Student: The target is the E3 SUMO-protein ligase NSE2 from birds: MEIVLFPIIVRPQSDSNDNDNIEQIDEDIAVTQSQMNFICPITQEEMKKPVRNKVCGHSYEEDAILKIIQTRKQQKKKVRCPKIGCSHDDVKGSDLVPDEALKRAIDSQNKQSWSTL

The starting minibinder is: GSDEIFYIFNYYFNNAGDDDYFDDFIDFLESFGFDKELIEQLKKAKSASERRKILRKIRRKFIKFLRQKKQSG

Computed backbone of the complex, before any changes:
Amino acid sequence: MEIVLFPIIVRPQSDSNDNDNIEQIDEDIAVTQSQMNFICPITQEEMKKPVRNKVCGHSYEEDAILKIIQTRKQQKKKVRCPKIGCSHDDVKGSDLVPDEALKRAIDSQNKQSWSTL
Amino acid sequence: GSDEIFYIFNYYFNNAGDDDYFDDFIDFLESFGFDKELIEQLKKAKSASERRKILRKIRRKFIKFLRQKKQSG
């Protein structure tokens, strides 16, 4: 069970994020905070195919993290986890697994969002 | 594609506070053929505040450059 999905409720204006443009559902701060938890730290967009790093527990958009790994590998350099504040500096493709719980949460929220419009 | 280039840019941009990643970011921008004048300003930045100001300027121009390439292709 992951509790990390709801860590930041009290600080709604910590950083400018282009995804904050989803203001048609901003009547609830909790909804906005949930969408931030679904945002890939690389693409700055909602994840479509999230993968979780088994070492640090952070998730990313699959094709984005794989491209970073490929690019750094060609330069014979390690990949630091792109999650802000994470100290893990050796992200490997073999440590990535599909984040199906996060994918289901994202898909469930999107279905609710269109029905409200 | 241009989406992959944007992923690499964001990664280095977000890690540019670390000197090793900062050097890699410079190499990336130079290999891509980005604005030489801005790259030189970034290399000569003497403070973290100055570096961040130049980085924001670079980000805006890089995004515009990628969008113009998509439209002209």

Where do they meet?

Tutor: The binder's first two helices cover a helical stretch of the target, from Asp63 to Gln75, and loops around Ile42 and Arg80. Hydrophobic side chains lie there among lysines and arginines. All structures and outcomes here are computed, so real binding may differ. Each mutant is compared with the template, meaning the best design so far.

Student: How does E4Y+F6Y change affinity?

Tutor: It probably leaves it unchanged. On the binder's first helix, Tyr4 still leans against target Lys67 but cannot form Glu4's salt bridge. Position 6 only grazes the target with either ring. The salt bridge looks dispensable here, and the template stays.

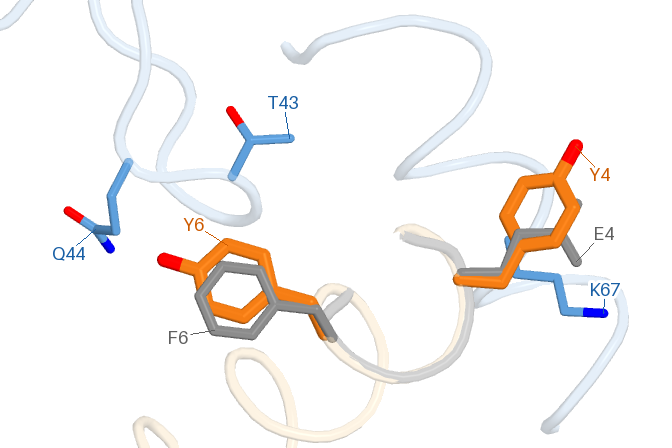
E4Y+F6Y near target Thr43, Gln44 and Lys67, with old side chains gray, new ones orange and target residues blue. Here and below, any dashes link polar atoms that lie close in one sampled model; the text counts only contacts that most of the models share.

Student: Is Y7M+Y21L tolerated?

Tutor: No, predicted affinity drops. Met7 reaches the same target residues as Tyr7: Ile42, Thr43 and Ala64. On the second helix, Leu21 stays against target Arg80 but loses Tyr21's hydrogen bond to that backbone and its contact with target Arg72. Either swap could be responsible.

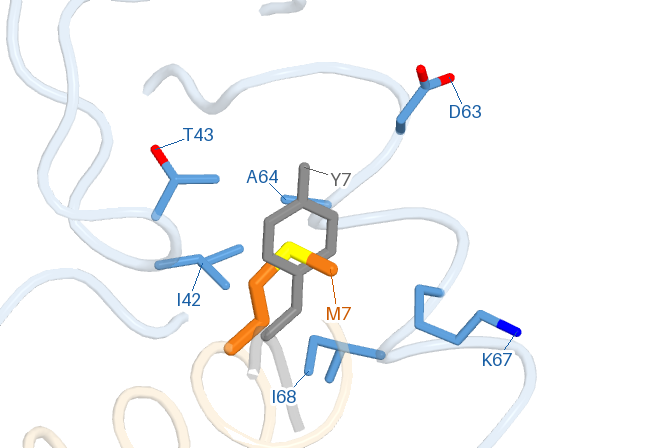
Y7M beside target Ile42, Thr43 and Ala64.

Student: How should N10R+Y21F rank against the template?

Tutor: Far below it, by prediction. Arg10 rests against target Ile42 and Gln44, giving up Asn10's hydrogen bond to the Ile42 backbone. Phe21, lacking the hydroxyl, loses its own hydrogen bond and merely brushes target Arg72 and Arg80. These backbone bonds may anchor the binder, though their effects aren't separated.

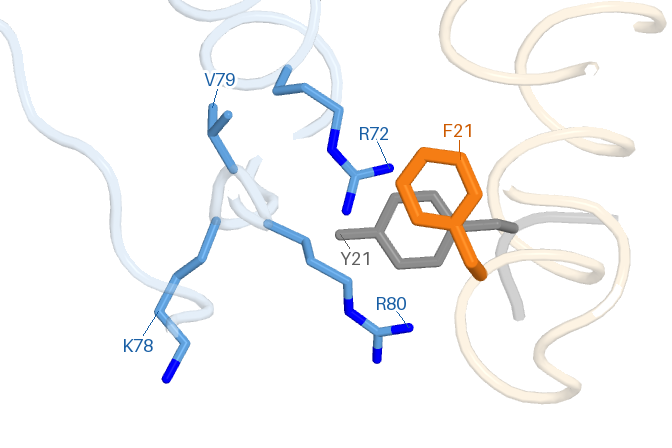
Y21F beside target Arg72 and Arg80.

Student: Does Y7M+I8M make a worse binder?

Tutor: Yes, it is predicted to bind worse. Met7 keeps tyrosine's partners and adds target Lys67, while position 8 moves from Lys67 to target Ile68 and Thr71. Binder Tyr12 also loses its hold on target Arg72. Flexible methionines may support this helix less firmly than a ring and a branched side chain.

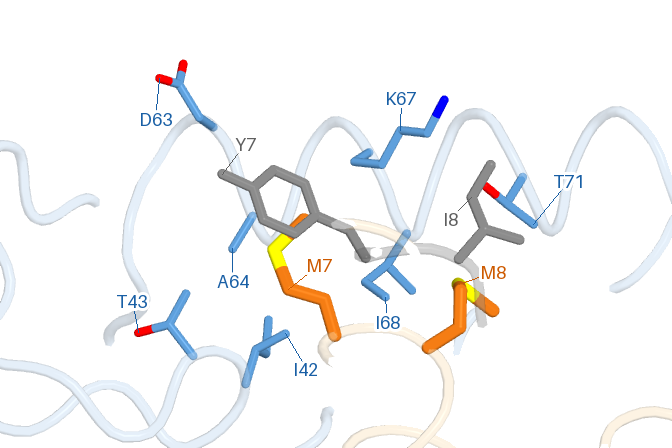
Y7M+I8M among target Ile42, Ala64, Lys67, Ile68 and Thr71.

Student: After R52Y+I58Q, does the binder bind more or less avidly?

Tutor: More avidly, the prediction suggests. Both positions are in the fourth helix, and neither touches the target consistently before or after. The binder settles differently, but the contacts don't explain the gain. This mutant becomes the template.

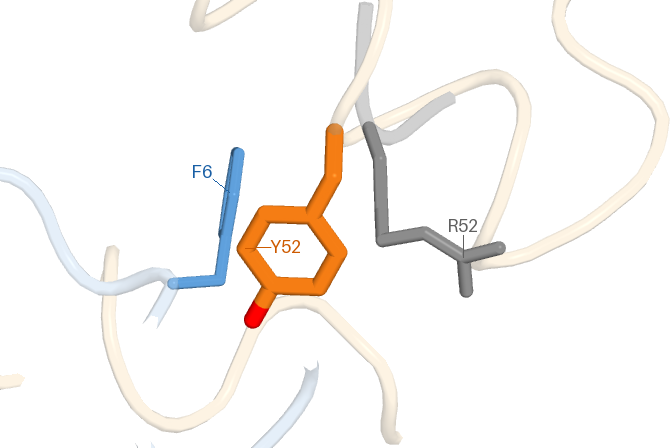
R52Y near target Phe6, with the old binder laid onto the new pose.

Student: What does G1S+E4D do to affinity?

Tutor: It probably raises it. Position 1, at the binder's tip, has no lasting target contact either way. Asp4 keeps Glu4's packing and salt bridge with target Lys67, and the binder repositions. The shorter acid may suit that arrangement, though neither swap can take the credit alone. Both join the template, where binder Tyr7 lies against target Thr43, Asp63, Ala64 and Lys67.

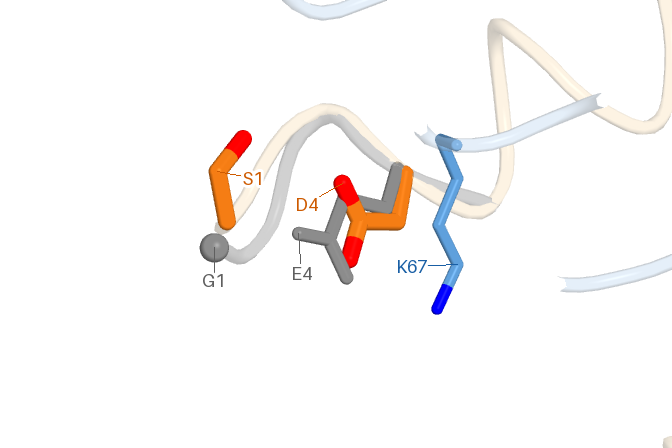
G1S+E4D, with target Lys67.

Student: Can the template take D3R+Y7M without losing affinity?

Tutor: No, a loss is predicted. Near the start of the first helix, Arg3 forms a salt bridge with target Asp63, where Asp3 had no partner. Met7 trades Asp63 for target Ile42, and binder Phe6 leaves target Ile3. The new charge pair apparently fails to offset the other changes.

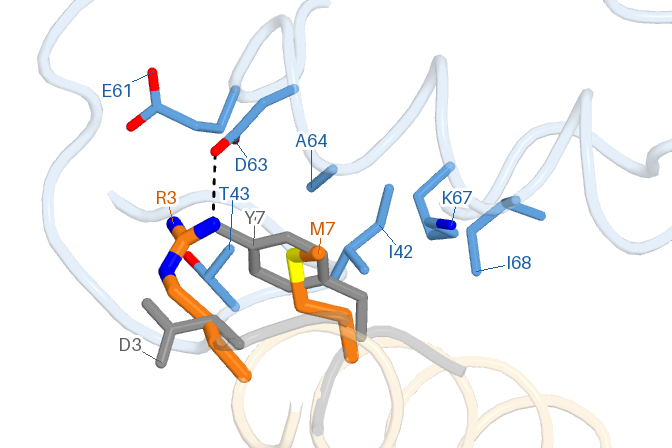
D3R+Y7M near target Ile42, Asp63 and Lys67.

Student: Where does Y7M+G73Q rank?

Tutor: Below the template in predicted binding. Met7 touches target Ile42 and Ala64, losing Thr43, Asp63 and Lys67. Position 73, the binder's last residue, stays off the interface, so the missing ring is the likelier cause. Tyrosine's broad face can cover both a small alanine and a lysine's carbon chain.

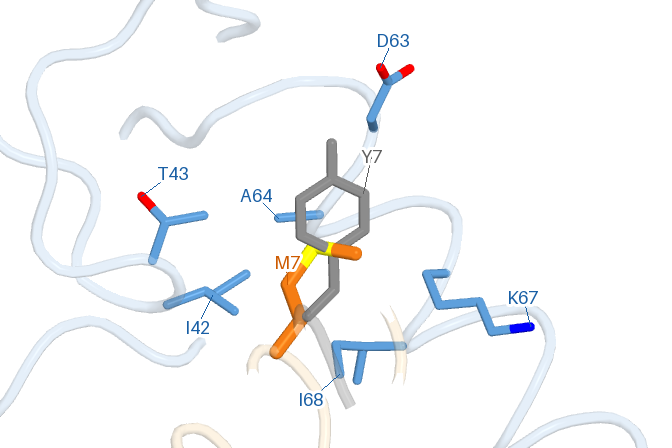
Y7M beside target Ile42, Thr43, Asp63, Ala64 and Lys67.

Student: Is Y7M+I8M worse than the template as it now stands?

Tutor: Yes, far worse by prediction. Met7 loses target Asp63 and Lys67, and Met8 again turns from Lys67 to target Ile68 and Thr71. As the binder moves, its Tyr12 stops packing against target Arg72 and its Asn15 loses a hydrogen bond to target Arg80. The disturbance seems to spread along the helix.

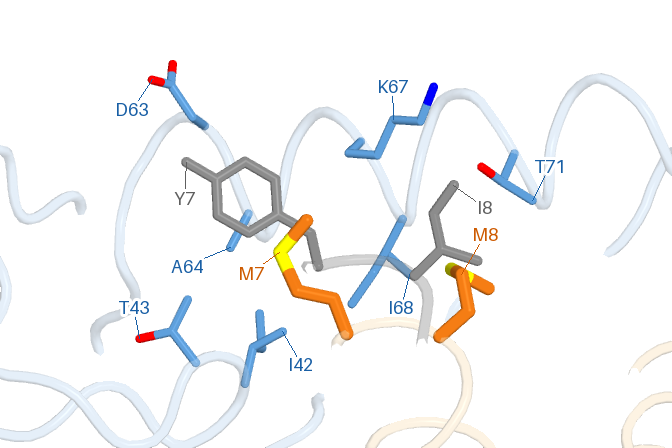
Y7M+I8M near target Ala64, Lys67, Ile68 and Thr71.

Student: Is binding more or less avid with Y21L+E37D?

Tutor: Much less avid, it is predicted. Leu21 again keeps contact with target Arg80 but loses the backbone hydrogen bond and target Arg72, and binder Tyr12 no longer rests on Arg72 either. Position 37, in the third helix, is clear of the target with either acid, which points to the loss of Tyr21.

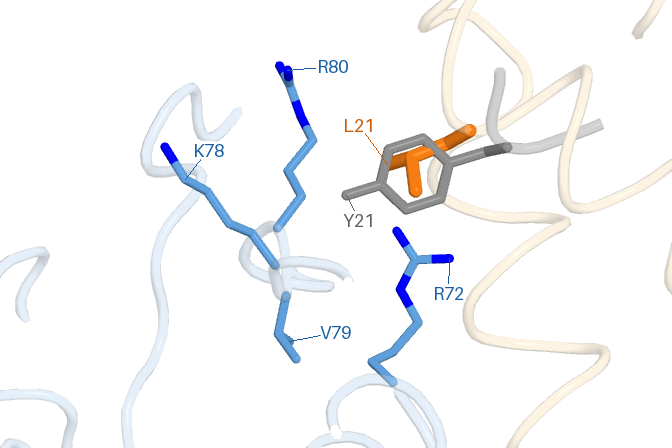
Y21L beside target Arg72 and Arg80.

Student: How is affinity affected by Y7M+S72N?

Tutor: It probably falls sharply. Met7 is left with target Ile42 and Ala64, and binder Phe6 slips off target Ile3. Position 72, near the binder's end, engages the target in neither form. The lost ring is again the suspect, though the contacts don't explain why the drop is so steep.

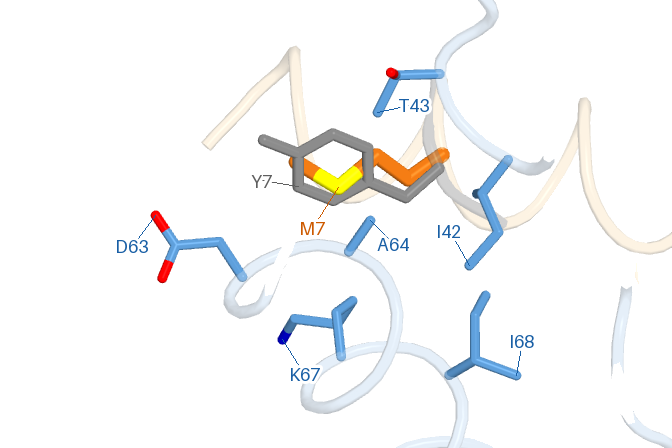
Y7M near target Ile42, Ala64 and Lys67.

Student: Is I8L+I63M accepted without a cost in affinity?

Tutor: Yes, predicted affinity is about unchanged. Leu8 exchanges target Lys67 for Ile68 and Thr71, reasonable neighbors for a hydrophobic side chain. In the fourth helix, Met63 loses Ile63's contact with target Ile3, which binder Phe6 also leaves. That patch seems optional, as does Tyr12's packing against target Arg72, which disappears too. The template stays.

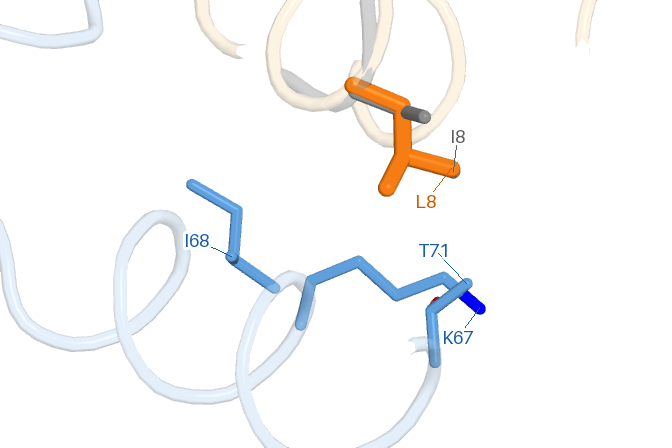
I8L beside target Lys67, Ile68 and Thr71.

Student: How does Y7M+R60P compare with the template?

Tutor: Its predicted binding ranks far below. Met7 gains target Ile42 but loses Lys67, as does binder Ile8. Neither Arg60 nor Pro60 holds the target, but proline lacks the backbone hydrogen a helix needs. It may distort the fourth helix, adding to any cost at position 7.

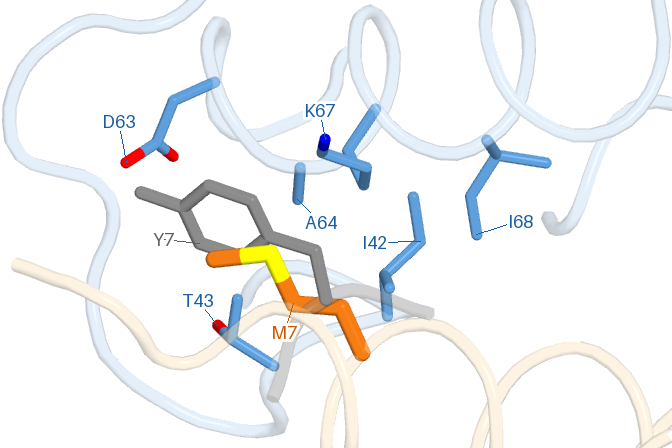
Y7M near target Ile42, Asp63, Ala64 and Lys67.

Student: Does L55I+R67M leave a worse binder?

Tutor: No, it is expected to bind about the same. Both swaps are in the fourth helix. Ile55 just skims target Phe6, where Leu55 had no regular contact, and position 67 stays clear of the target. Such marginal positions seem forgiving, and the template is kept.

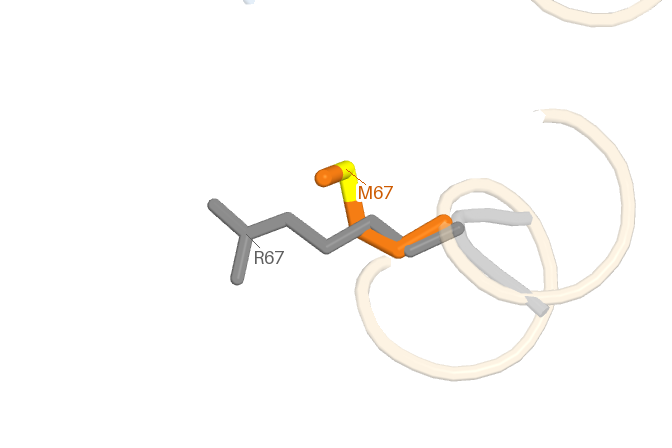
R67M, with the old binder laid onto the new pose and no target residue close enough to draw.

Student: Does F13I+D24W bind more or less avidly?

Tutor: Far less avidly, in the prediction. On the first helix, Ile13 keeps Phe13's contact with target Ile8. On the second, Trp24 lies against target Thr71 and Gln75, giving up Asp24's salt bridges to target Arg72 and Lys77. This positive patch probably prefers an acid, although the smaller residue at 13 could also matter.

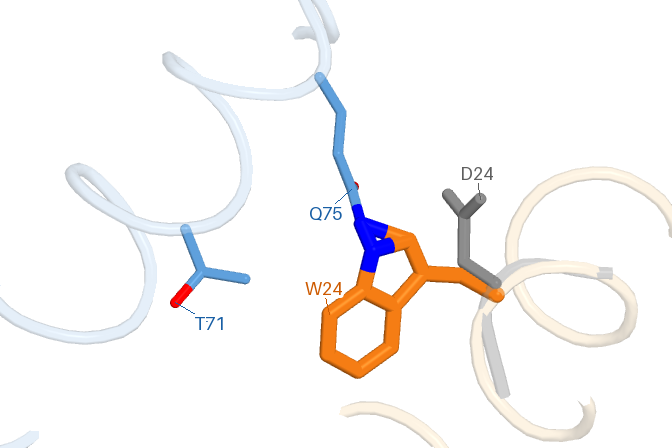
D24W near target Thr71 and Gln75, with the old binder laid onto the new pose.

Student: What happens to affinity with Y7T+Y21H?

Tutor: It probably drops a long way. Short Thr7 hardly reaches the surface that Tyr7 covered. His21 touches target Arg80 and Ile84 but loses Arg72 and the backbone hydrogen bond. Binder Asn10 and Tyr11 also lose their bonds to the target backbone, suggesting that the two replaced tyrosines help seat their neighbors.

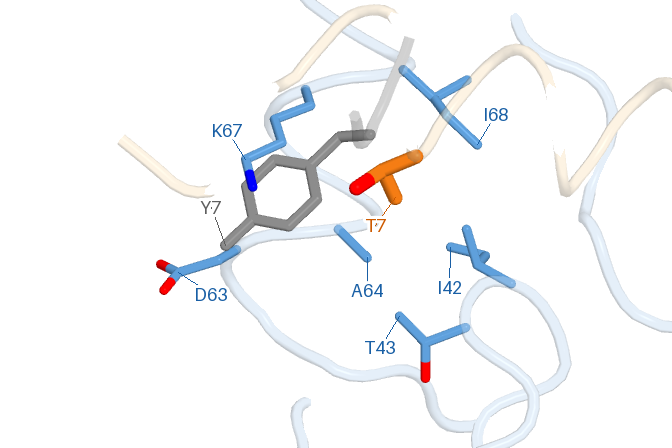
Y7T near target Ile42, Thr43 and Lys67.

Student: Which design is best overall?

Tutor: The one carrying G1S+E4D+R52Y+I58Q, predicted to bind far better than the start, with a confidently modelled interface: SSDDIFYIFNYYFNNAGDDDYFDDFIDFLESFGFDKELIEQLKKAKSASERYKILRKQRRKFIKFLRQKKQSG

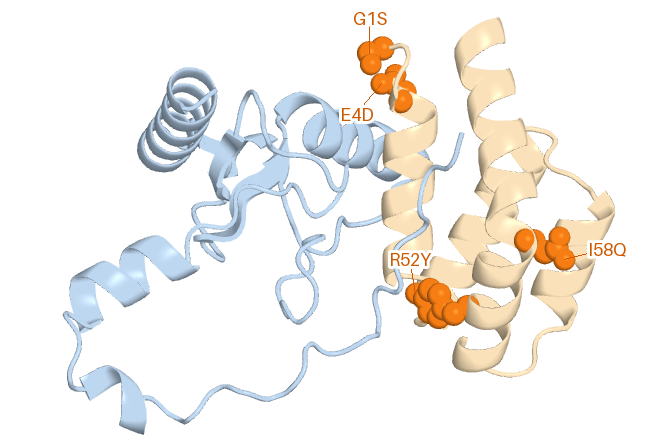
The final complex, with the target pale blue, the binder pale orange and side chains that differ from the start as orange spheres.

Student: So what does this target want from a binder?

Tutor: The predictions favor tyrosine at binder position 7, spread over target Thr43, Asp63, Ala64 and Lys67, and at 21, against target Arg72 and bonded to the Arg80 backbone. Every mutant replacing either fares worse, though always with a second swap present.

They also favor keeping Asn10 and Tyr11 for hydrogen bonds to the target backbone at Ile42 and Arg80, and Asp24 for the target's Arg72 and Lys77. Binder Tyr12, Asn15 and Asp18 add polar links to those arginines, but are never swapped. Position 8 seems content with isoleucine or leucine. The best design has Asp4 facing target Lys67, plus Ser1, Tyr52 and Gln58, whose roles remain unexplained.

The predictions argue against methionine or threonine at 7, leucine, phenylalanine or histidine at 21, and, less certainly, arginine at 10, tryptophan at 24 and proline inside the fourth helix.